Reading a minibinder's interface with ribose-5-phosphate isomerase

The surface this binder covers is made of a long loop, rich in acidic residues and bearing a tyrosine, and the helices beside it. It belongs to a ribose-5-phosphate isomerase from the Parcubacteria group, and the sequence here may be one domain of that enzyme. All the structures and outcomes below are a model's predictions, plausible but untested by experiment.

Target: MLYLAADHAGFELKEKIKAFLKERGIAFEDMGAYSYDKDDDYPDFAYSAAKKVAENSDENRAIVICGSGIGVSITANKVKGVYCALVWNREVAKRVSEHNNNPNAIALPASYIDSAEAFAIVDIFLKPSSSLIPERHRRRFGKVREVESEII

Starting binder, 94 residues: MARFRGYRFYSAEELEEILEEALRLMRGIKSPEEARRFLERFLEERKVPPVEAEFMVNAVMSGASAESVRVQMENPLFRRRLRERYVERHLRRR

Computed backbone of the complex, before any changes:
């Protein structure tokens, strides 16, 4: 399942991504914000989406959005089993897709990308990768999991 | 505001159950406007606090599941902030 979350800075972009997904018949669930509220706080929405990803981290995915993407990325990564990548263009999105099943979330910086770039990033993130994962990437991600296990 | 005093505090799980019932009863409603009005009445009849009801209506009209609303309402900091903003809006105007 795909989960979407945004604070007020990402609200408009989230609504555009929802329309983009609906046009393509892609199922998703909106974890808020559900209305524009300039005083809302990004952790409230990013955490809720990240909790849903953690319930089935192999299958569930999230797109979390704020102004810079920084806060939602940090928040999502505090949830065990969630590996959120900050993605600001399609070239970075291709790097995320190379780590099959490892980055189960992306953070988008609504203040720094337009909707066309966001749609390209989303397409890449949701596309299954059949590429062989080089040993170096498997080894490095294994160390990320070890760090997670030793700290929390 | 007399209705303010009569509202009930529900657990997140109870709010999920209320929304599940509402969604079942709404299955035949095709108009978004009619669906919103039904849900608003349904929550008011159950004395859900107005700020929480507003959040839940906006969530459902945005396509959130009852489970997703429960996840949000399980966050006590978020829930407290909803209530604080309601008090600010109503006490400040008094």
């Amino acid at each position: 399942m795909l989960y979407l979350a945004a604070d007020h800075a990402g609200f408009e972009l989230k609504e555009k991504i929802k329309a983009f997904l609906k046009e393509r018949g892609i199922a998703f669930e909106d974890m808020g914000a559900y209305s524009y509220d300039k005083d809302d706080d990004y952790p409230d929405f990013a955490y809720s989406a990240a909790k849903k990803v953690a319930e089935n981290s192999d299958e569930n995915r999230a797109i979390v959005i704020c102004g810079s993407g920084i806060g939602v990325s940090i928040t999502a990564n505090k949830v065990k089993g969630v590996y959120c990548a900050l993605v600001w263009n399609r070239e970075v999105a291709k790097r995320v897709s190379e780590h099959n099943n490892n980055p189960n979330a992306i953070a988008l910086p609504a203040s720094y990308i337009d909707s066309a770039e966001a749609f390209a990033i989303v397409d890449i993130f949701l596309k299954p990768s059949s590429s062989l994962i080089p040993e170096r990437h498997r080894r490095r991600f294994g160390k990320v999991r070890e760090v997670e296990s030793e700290i929390i | 505001m007399a209705r303010f005093r009569g509202y009930r505090f529900y657990s997140a799980e109870e709010l999920e159950e209320i929304l599940e019932e509402a969604l079942r009863l709404m299955r035949g409603i095709k108009s978004p406007e009619e669906a919103r009005r039904f849900l608003e009445r349904f929550l008011e009849e159950r004395k859900v606090p107005p700020v929480e009801a507003e959040f839940m209506v906006n969530a459902v009209m945005s396509g959130a599941s009852a489970e997703s609303v429960r996840v949000q309402m399980e966050n006590p900091l978020f829930r407290r902030r909803l209530r604080e903003r309601y008090v600010e809006r109503h006490l400040r105007r008094r």

At the outset, the binder's third helix lies against the target's Tyr34. Its fourth runs past target residues Glu29, Met31, Ser48 and Lys52, and its fifth faces Asp44 and the acidic stretch from Asp37 to Asp41. Every change is made in the binder, and each variant is compared with the baseline, the best design up to that point.

1. What follows from phenylalanine in place of Asn58, serine in place of Gln72 and tyrosine in place of Phe78? Together they are predicted to impair binding. Gln72 hydrogen-bonds to the target's Ser48 and Met31 backbone, Phe78 rests on its Asp44, and Asn58 only grazes its Tyr34 and Ser35. Serine may be too short to keep those bonds, but the variant cannot be placed reliably and no single change can be blamed. The starting design remains the baseline.

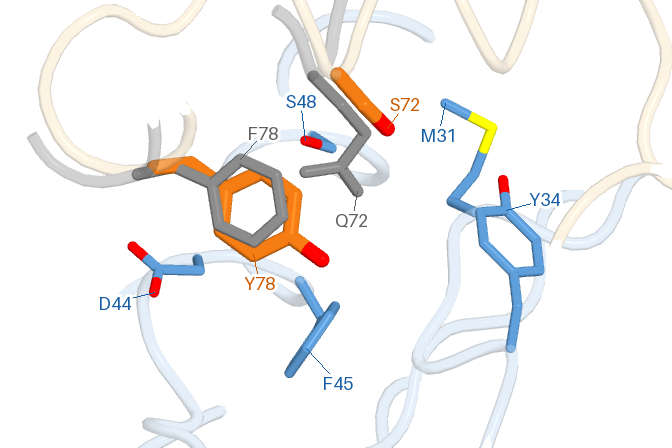
Serine in place of Gln72 and tyrosine in place of Phe78 near target Met31, Tyr34, Asp44, Phe45 and Ser48, with old side chains gray, new ones orange and target residues blue. Only one of the repeated predictions is pictured each time, with dashes for its possible hydrogen bonds; the text follows the consensus of the predictions, so the two can differ.

2. How does aspartate in place of Ala59, in the third helix, fare? It is a much poorer predicted binder and is dropped. Alanine's methyl group sits against the target's Tyr34, whereas the variant finds no dependable position. Added bulk and a charge shielded from water could both be costly here.

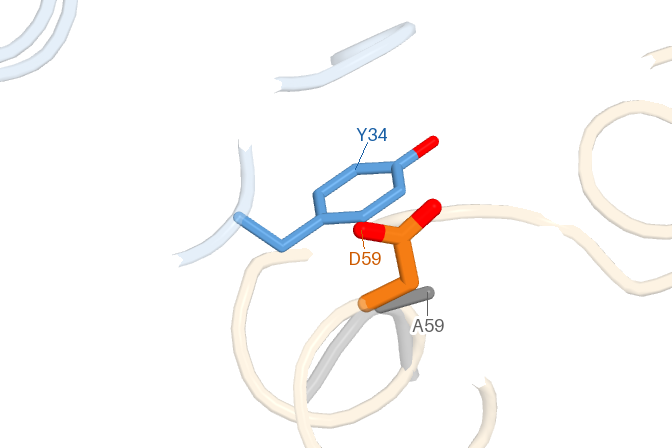
Aspartate in place of Ala59 beside target Tyr34, with the variant laid onto the earlier design's pose.

3. What about histidine in place of Phe55, one turn earlier? This is predicted to improve binding, and the variant becomes the baseline. Either ring lies against the target's Tyr34. Binder Asn58 now meets that tyrosine too, and Gln72 settles against target Met31, although Ala64 eases away from Tyr34 and Glu74 loses its salt bridge to target Lys51. The smaller, more polar ring may let the helix seat more comfortably.

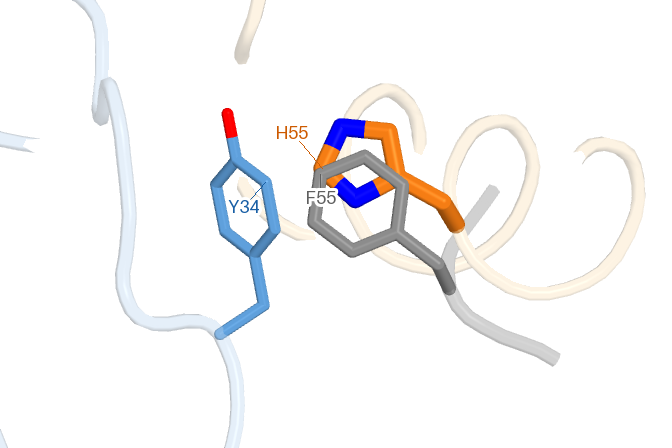
Histidine in place of Phe55 beside target Tyr34.

4. What does valine in place of Ala59 do? It is predicted to impair binding severely, so alanine stays. The model can no longer settle on a bound arrangement. Since uncharged valine fares badly as aspartate does, a shortage of room against the target's Tyr34 is the simplest shared explanation.

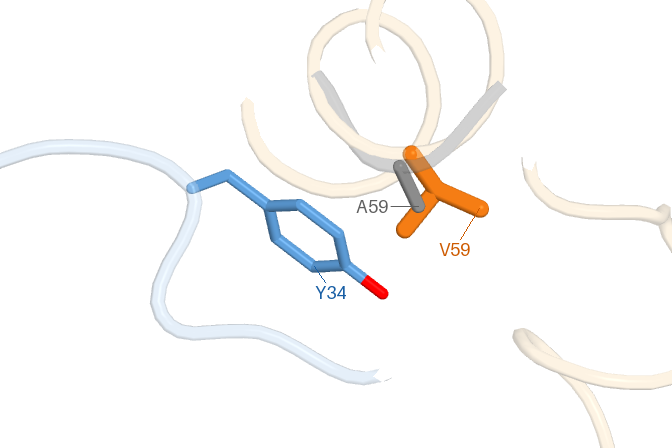
Valine in place of Ala59 beside target Tyr34.

5. How does the binder respond to arginine in place of Ala64, in the loop after the third helix? The result is a far poorer predicted binder and is set aside. Alanine only brushes the target's Glu29, Asp30 and Tyr34. Those acids might seem good partners for arginine, yet no trustworthy complex emerges, perhaps because the long side chain does not fit.

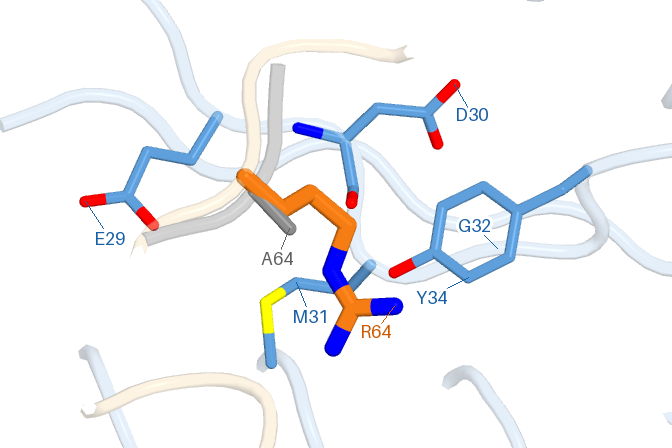
Arginine in place of Ala64 near target Glu29, Asp30 and Tyr34, with the variant laid onto the earlier design's pose.

6. What comes of tryptophan in place of Ser68, in the fourth helix? Predicted binding is greatly impaired, and the baseline stands. Serine hydrogen-bonds to the target's Glu29 and nestles against its Met31, while the tryptophan variant has no reliable placement. A double ring probably pushes apart surfaces that a short side chain lets meet.

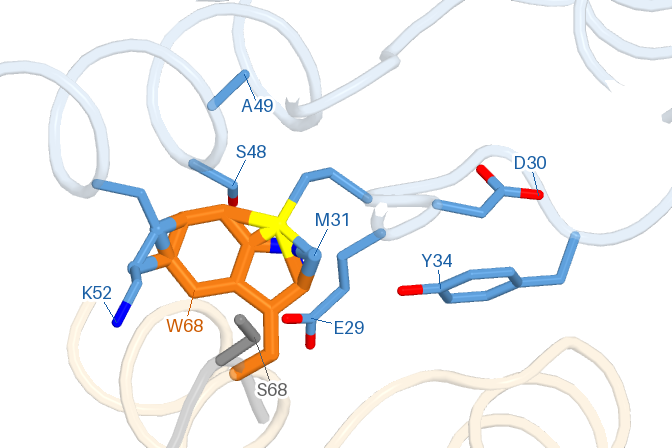
Tryptophan in place of Ser68 among target Glu29, Met31, Ser48 and Lys52.

7. What is the effect of arginine in place of Phe78, in the fifth helix? It makes a poorer predicted binder and is not kept. Arginine retains the contact with the target's Asp44 and also reaches its Phe45, but forms no salt bridge. Its charge may be partly buried with nothing gained in return.

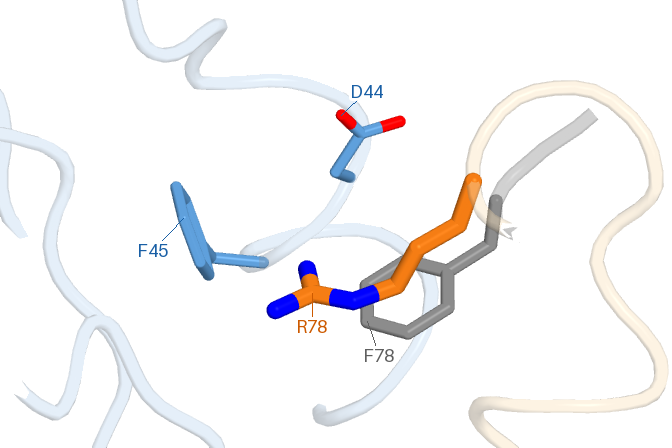
Arginine in place of Phe78 beside target Asp44 and Phe45.

8. How does tyrosine in place of Ala64 compare? This change is predicted to impair binding sharply and is discarded. Alanine's light touch on the target's Glu29, Asp30 and Tyr34 gives way to an uncertain complex. Arginine and tyrosine differ in chemistry but are both large, which suggests that size is the obstacle.

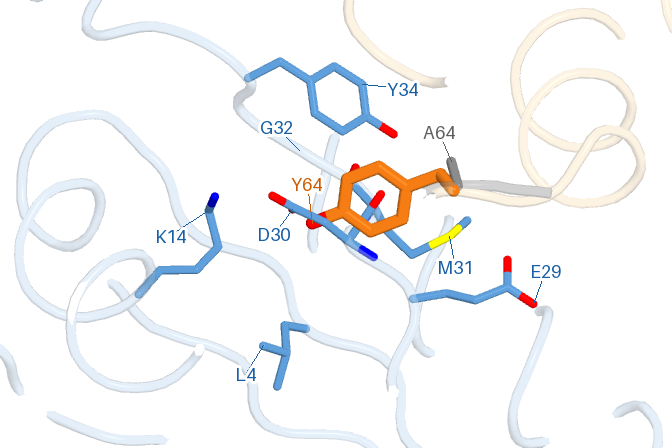
Tyrosine in place of Ala64 near target Glu29, Asp30 and Tyr34, with the variant laid onto the earlier design's pose.

9. What happens with tyrosine in place of Gln72, in the fourth helix? The variant is a poorer predicted binder, so the baseline holds. The ring spreads over the target's Met31, Tyr34, Phe45 and Ser48, and binder Val71 gains contact with Ser48. The hydrogen bond to the Met31 backbone survives, but glutamine's bond to Tyr34 goes. Well-placed polar groups may matter more here than covered area.

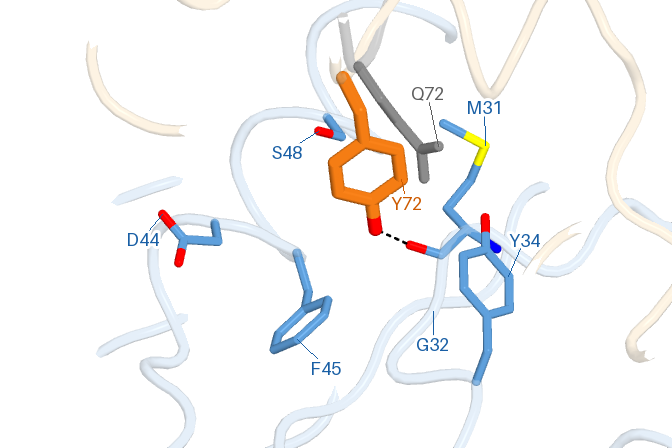
Tyrosine in place of Gln72 among target Met31, Tyr34, Phe45 and Ser48.

10. And tryptophan in place of His55? It is predicted to impair binding heavily, and histidine is retained. Histidine leans on the target's Tyr34, whereas tryptophan leaves the binder's position in doubt. Predictions here run from histidine down through phenylalanine to tryptophan, consistent with limited space for a ring.

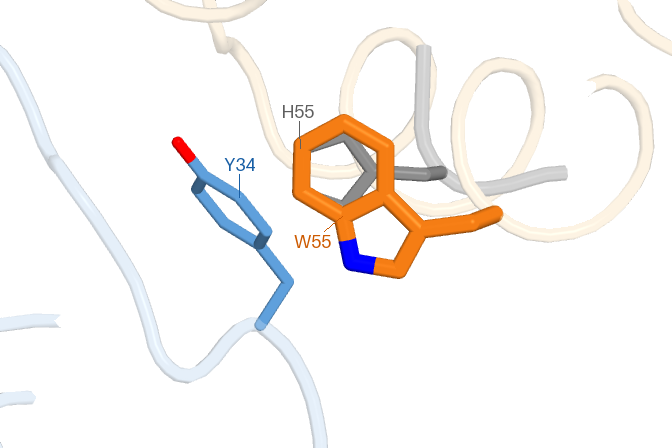
Tryptophan in place of His55 beside target Tyr34.

11. What results from tyrosine in place of Asn75, methionine in place of Phe78 and lysine in place of Arg85? The combination is predicted to impair binding and is left behind. Tyr75, in the loop before the fifth helix, rests on the target's Tyr47, which asparagine only skims, and binder Glu74 regains its salt bridge to target Lys51. However, Met78 lets go of target Asp44, and Lys85 does not keep arginine's salt bridge to target Asp37. Loosening the fifth helix may outweigh the gains, though the changes cannot be judged separately.

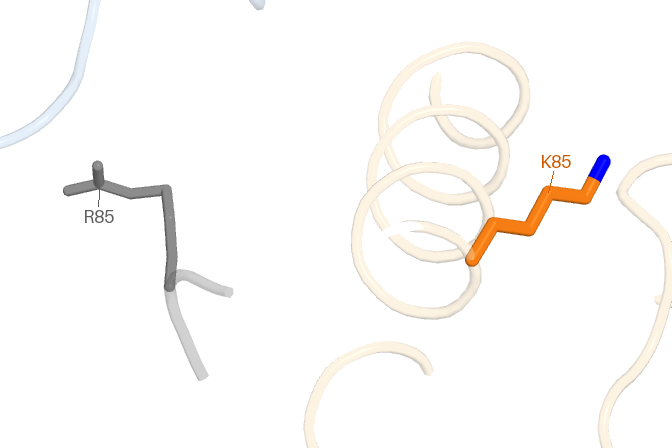
Lysine in place of Arg85, with the old binder laid onto the new pose and no target residue near enough to draw.

12. What does glutamine in place of Arg92, near the binder's end, bring? Predicted binding is essentially unchanged, and the baseline keeps arginine. Neither side chain makes lasting contact with the target, which probably explains the indifference.

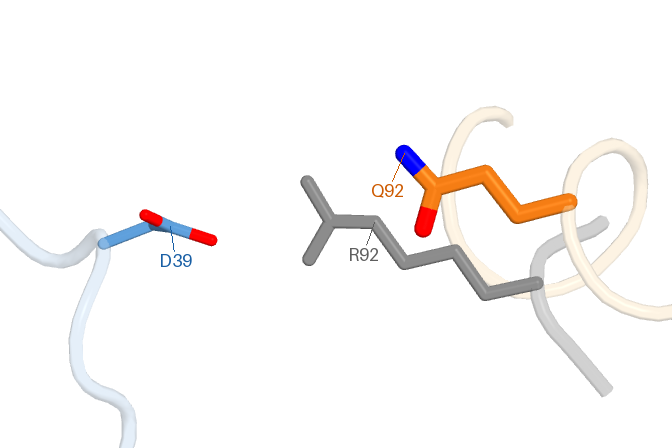
Glutamine in place of Arg92, shown with target Asp39.

13. How does leucine in place of Phe78 turn out? It is a much better predicted binder and becomes the baseline. Leucine touches the target's Asp44 as phenylalanine does, so the visible differences lie nearby. Binder Asn75 now hydrogen-bonds to the target's Asp44 backbone and Ser48, while Gln72 gains contact with target Tyr34 and gives up its bond to the Met31 backbone. A compact, nonpolar side chain may let the preceding loop draw close enough for Asn75 to engage.

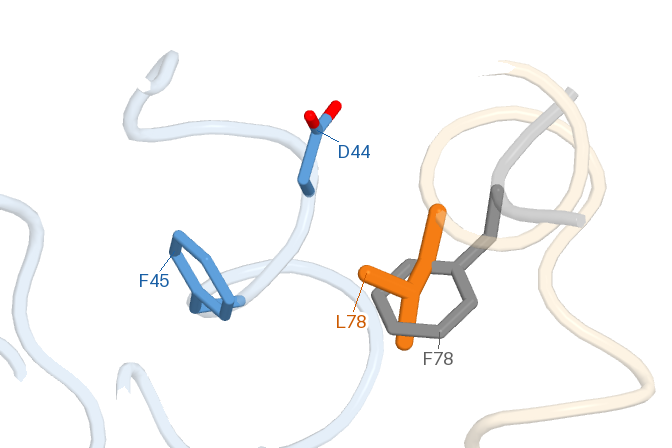
Leucine in place of Phe78 beside target Asp44 and Phe45.

14. What is the outcome of alanine in place of Ser62, threonine in place of Val71 and asparagine in place of Gln72? Predicted binding stays about level, and none is carried forward from this variant. Ala62 touches the target's Asp30 as well as Tyr34, and Thr71 extends its contact from target Lys52 to Met31 and Ser48. Asn72 keeps the hydrogen bond to target Tyr34 and adds one to Ser48, but loses glutamine's snug fit against Met31 and Tyr34. Gains and losses may cancel.

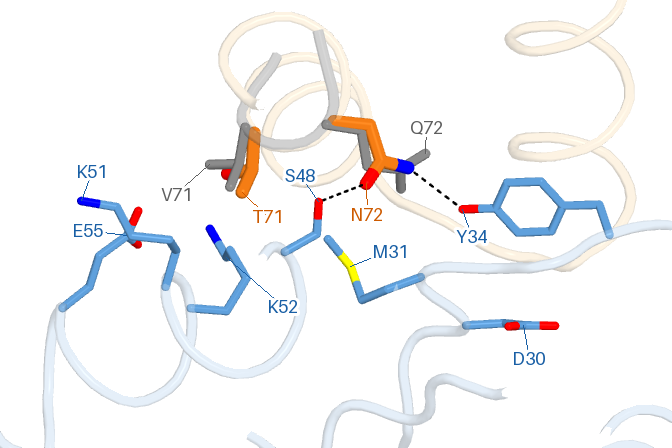
Threonine in place of Val71 and asparagine in place of Gln72 near target Met31, Tyr34, Ser48 and Lys52.

15. What follows from valine in place of Leu19, alanine in place of Ser68 and asparagine in place of Gln72? The set is predicted to improve binding and forms the new baseline. Position 19, in the first helix, stays clear of the target. Ala68 trades serine's hydrogen bond to target Glu29 for close contact with it, still touching Met31. Asn72 hydrogen-bonds to the target's Tyr34, Ser48 and Met31 backbone. Elsewhere, the backbone of binder Ser62 bonds to target Lys18, Ala64 meets Tyr34 and Val71 meets Met31, while Arg81 loses a salt bridge to target Asp37. Shorter side chains may allow a closer fit, but the credit belongs to the set.

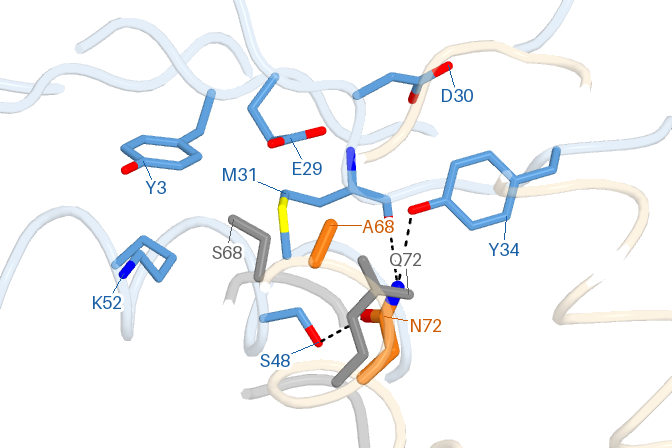
Alanine in place of Ser68 and asparagine in place of Gln72 near target Glu29, Met31, Tyr34 and Ser48.

16. How do valine in place of Ala59, methionine in place of Ala64 and phenylalanine in place of Asn75 work together? They give a far poorer predicted binder, which is dropped, and the model cannot place it with assurance. Both alanines lie against the target's Tyr34, and phenylalanine's side chain cannot reproduce asparagine's hydrogen bonding near target Asp44 and Ser48. Valine is damaging alone in variant 4, so the other changes' share is unknown.

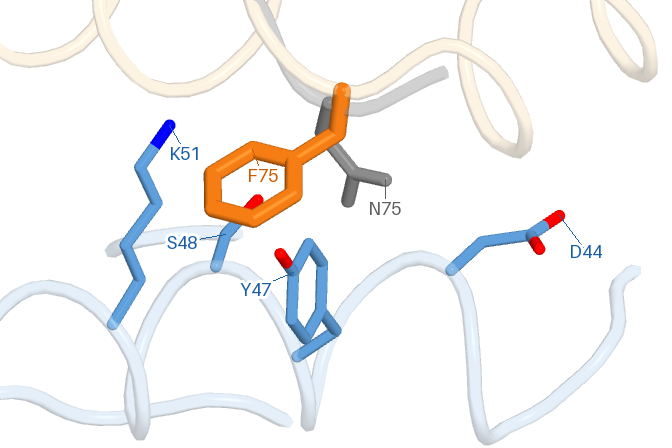
Phenylalanine in place of Asn75 near target Asp44, Tyr47 and Ser48, with the variant laid onto the earlier design's pose.

17. What comes of arginine in place of Ser62, glutamine in place of Glu74 and phenylalanine in place of Leu78? These changes are predicted to impair binding and are not adopted. Arg62 adds a salt bridge to the target's Glu15 and a hydrogen bond to its Tyr34 backbone. But Gln74 loses a faint contact with target Lys51, and Phe78 keeps only Phe45 where leucine also touches Asp44. Binder Asn58 leaves target Tyr34, and Arg70 comes near the like-charged target Lys52. Undoing the gain of variant 13 is a likely cost, though it is not isolated here.

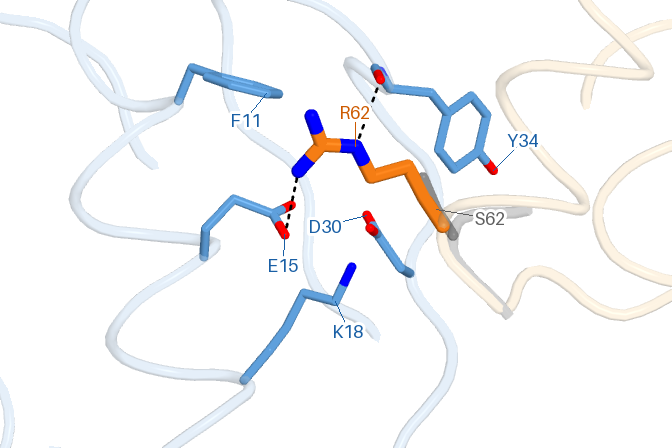
Arginine in place of Ser62 near target Glu15, Lys18 and Tyr34.

The best design overall is variant 15, carrying Val19, His55, Ala68, Asn72 and Leu78. It is a far better predicted binder than the start, and its interface is modelled with confidence.

Final binder: MARFRGYRFYSAEELEEIVEEALRLMRGIKSPEEARRFLERFLEERKVPPVEAEHMVNAVMSGASAEAVRVNMENPLLRRRLRERYVERHLRRR

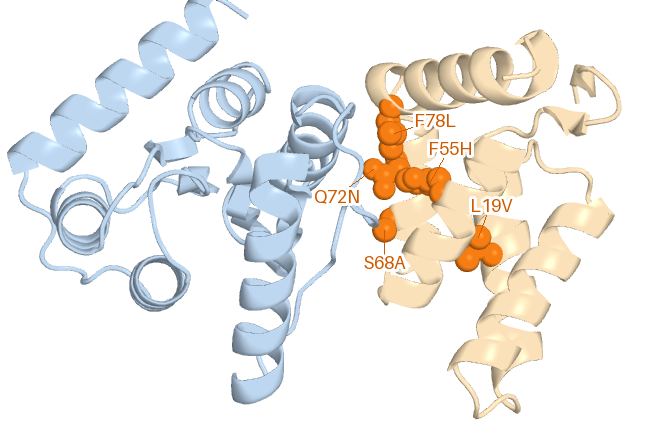
The whole final complex, with the target pale blue, the binder pale orange and side chains that differ from the start as orange spheres.

What does this target want from a binder? The predictions favor a close fit around its Tyr34, made by binder His55, Asn58, Ala59, Ser62 and Ala64, with a small ring at 55 and alanine at 59 and 64. Along the fourth helix, they favor a short side chain at 68 against target Glu29 and Met31, Val71 against Met31, Ser48 and Lys52, and an amide at 72 that can hydrogen-bond to Tyr34, Ser48 and the Met31 backbone. Leucine at 78, against target Asp44 and Phe45, gives the largest predicted gain from a lone change, accompanied by Asn75 bonding to Ser48 and the Asp44 backbone.

Other binder contacts complete the modelled interface, though none is tested alone: Ser65 with target Glu29, Glu67 with Lys52, Leu77 with Pro43 and Asp44, Arg81 with the Asp39 backbone, and Arg85 with Asp37. The predictions argue against enlarging positions 55, 59, 64 or 68, against tyrosine at 72, and against arginine or phenylalanine at 78. On this surface, they generally favor compact side chains that let their neighbors reach the target.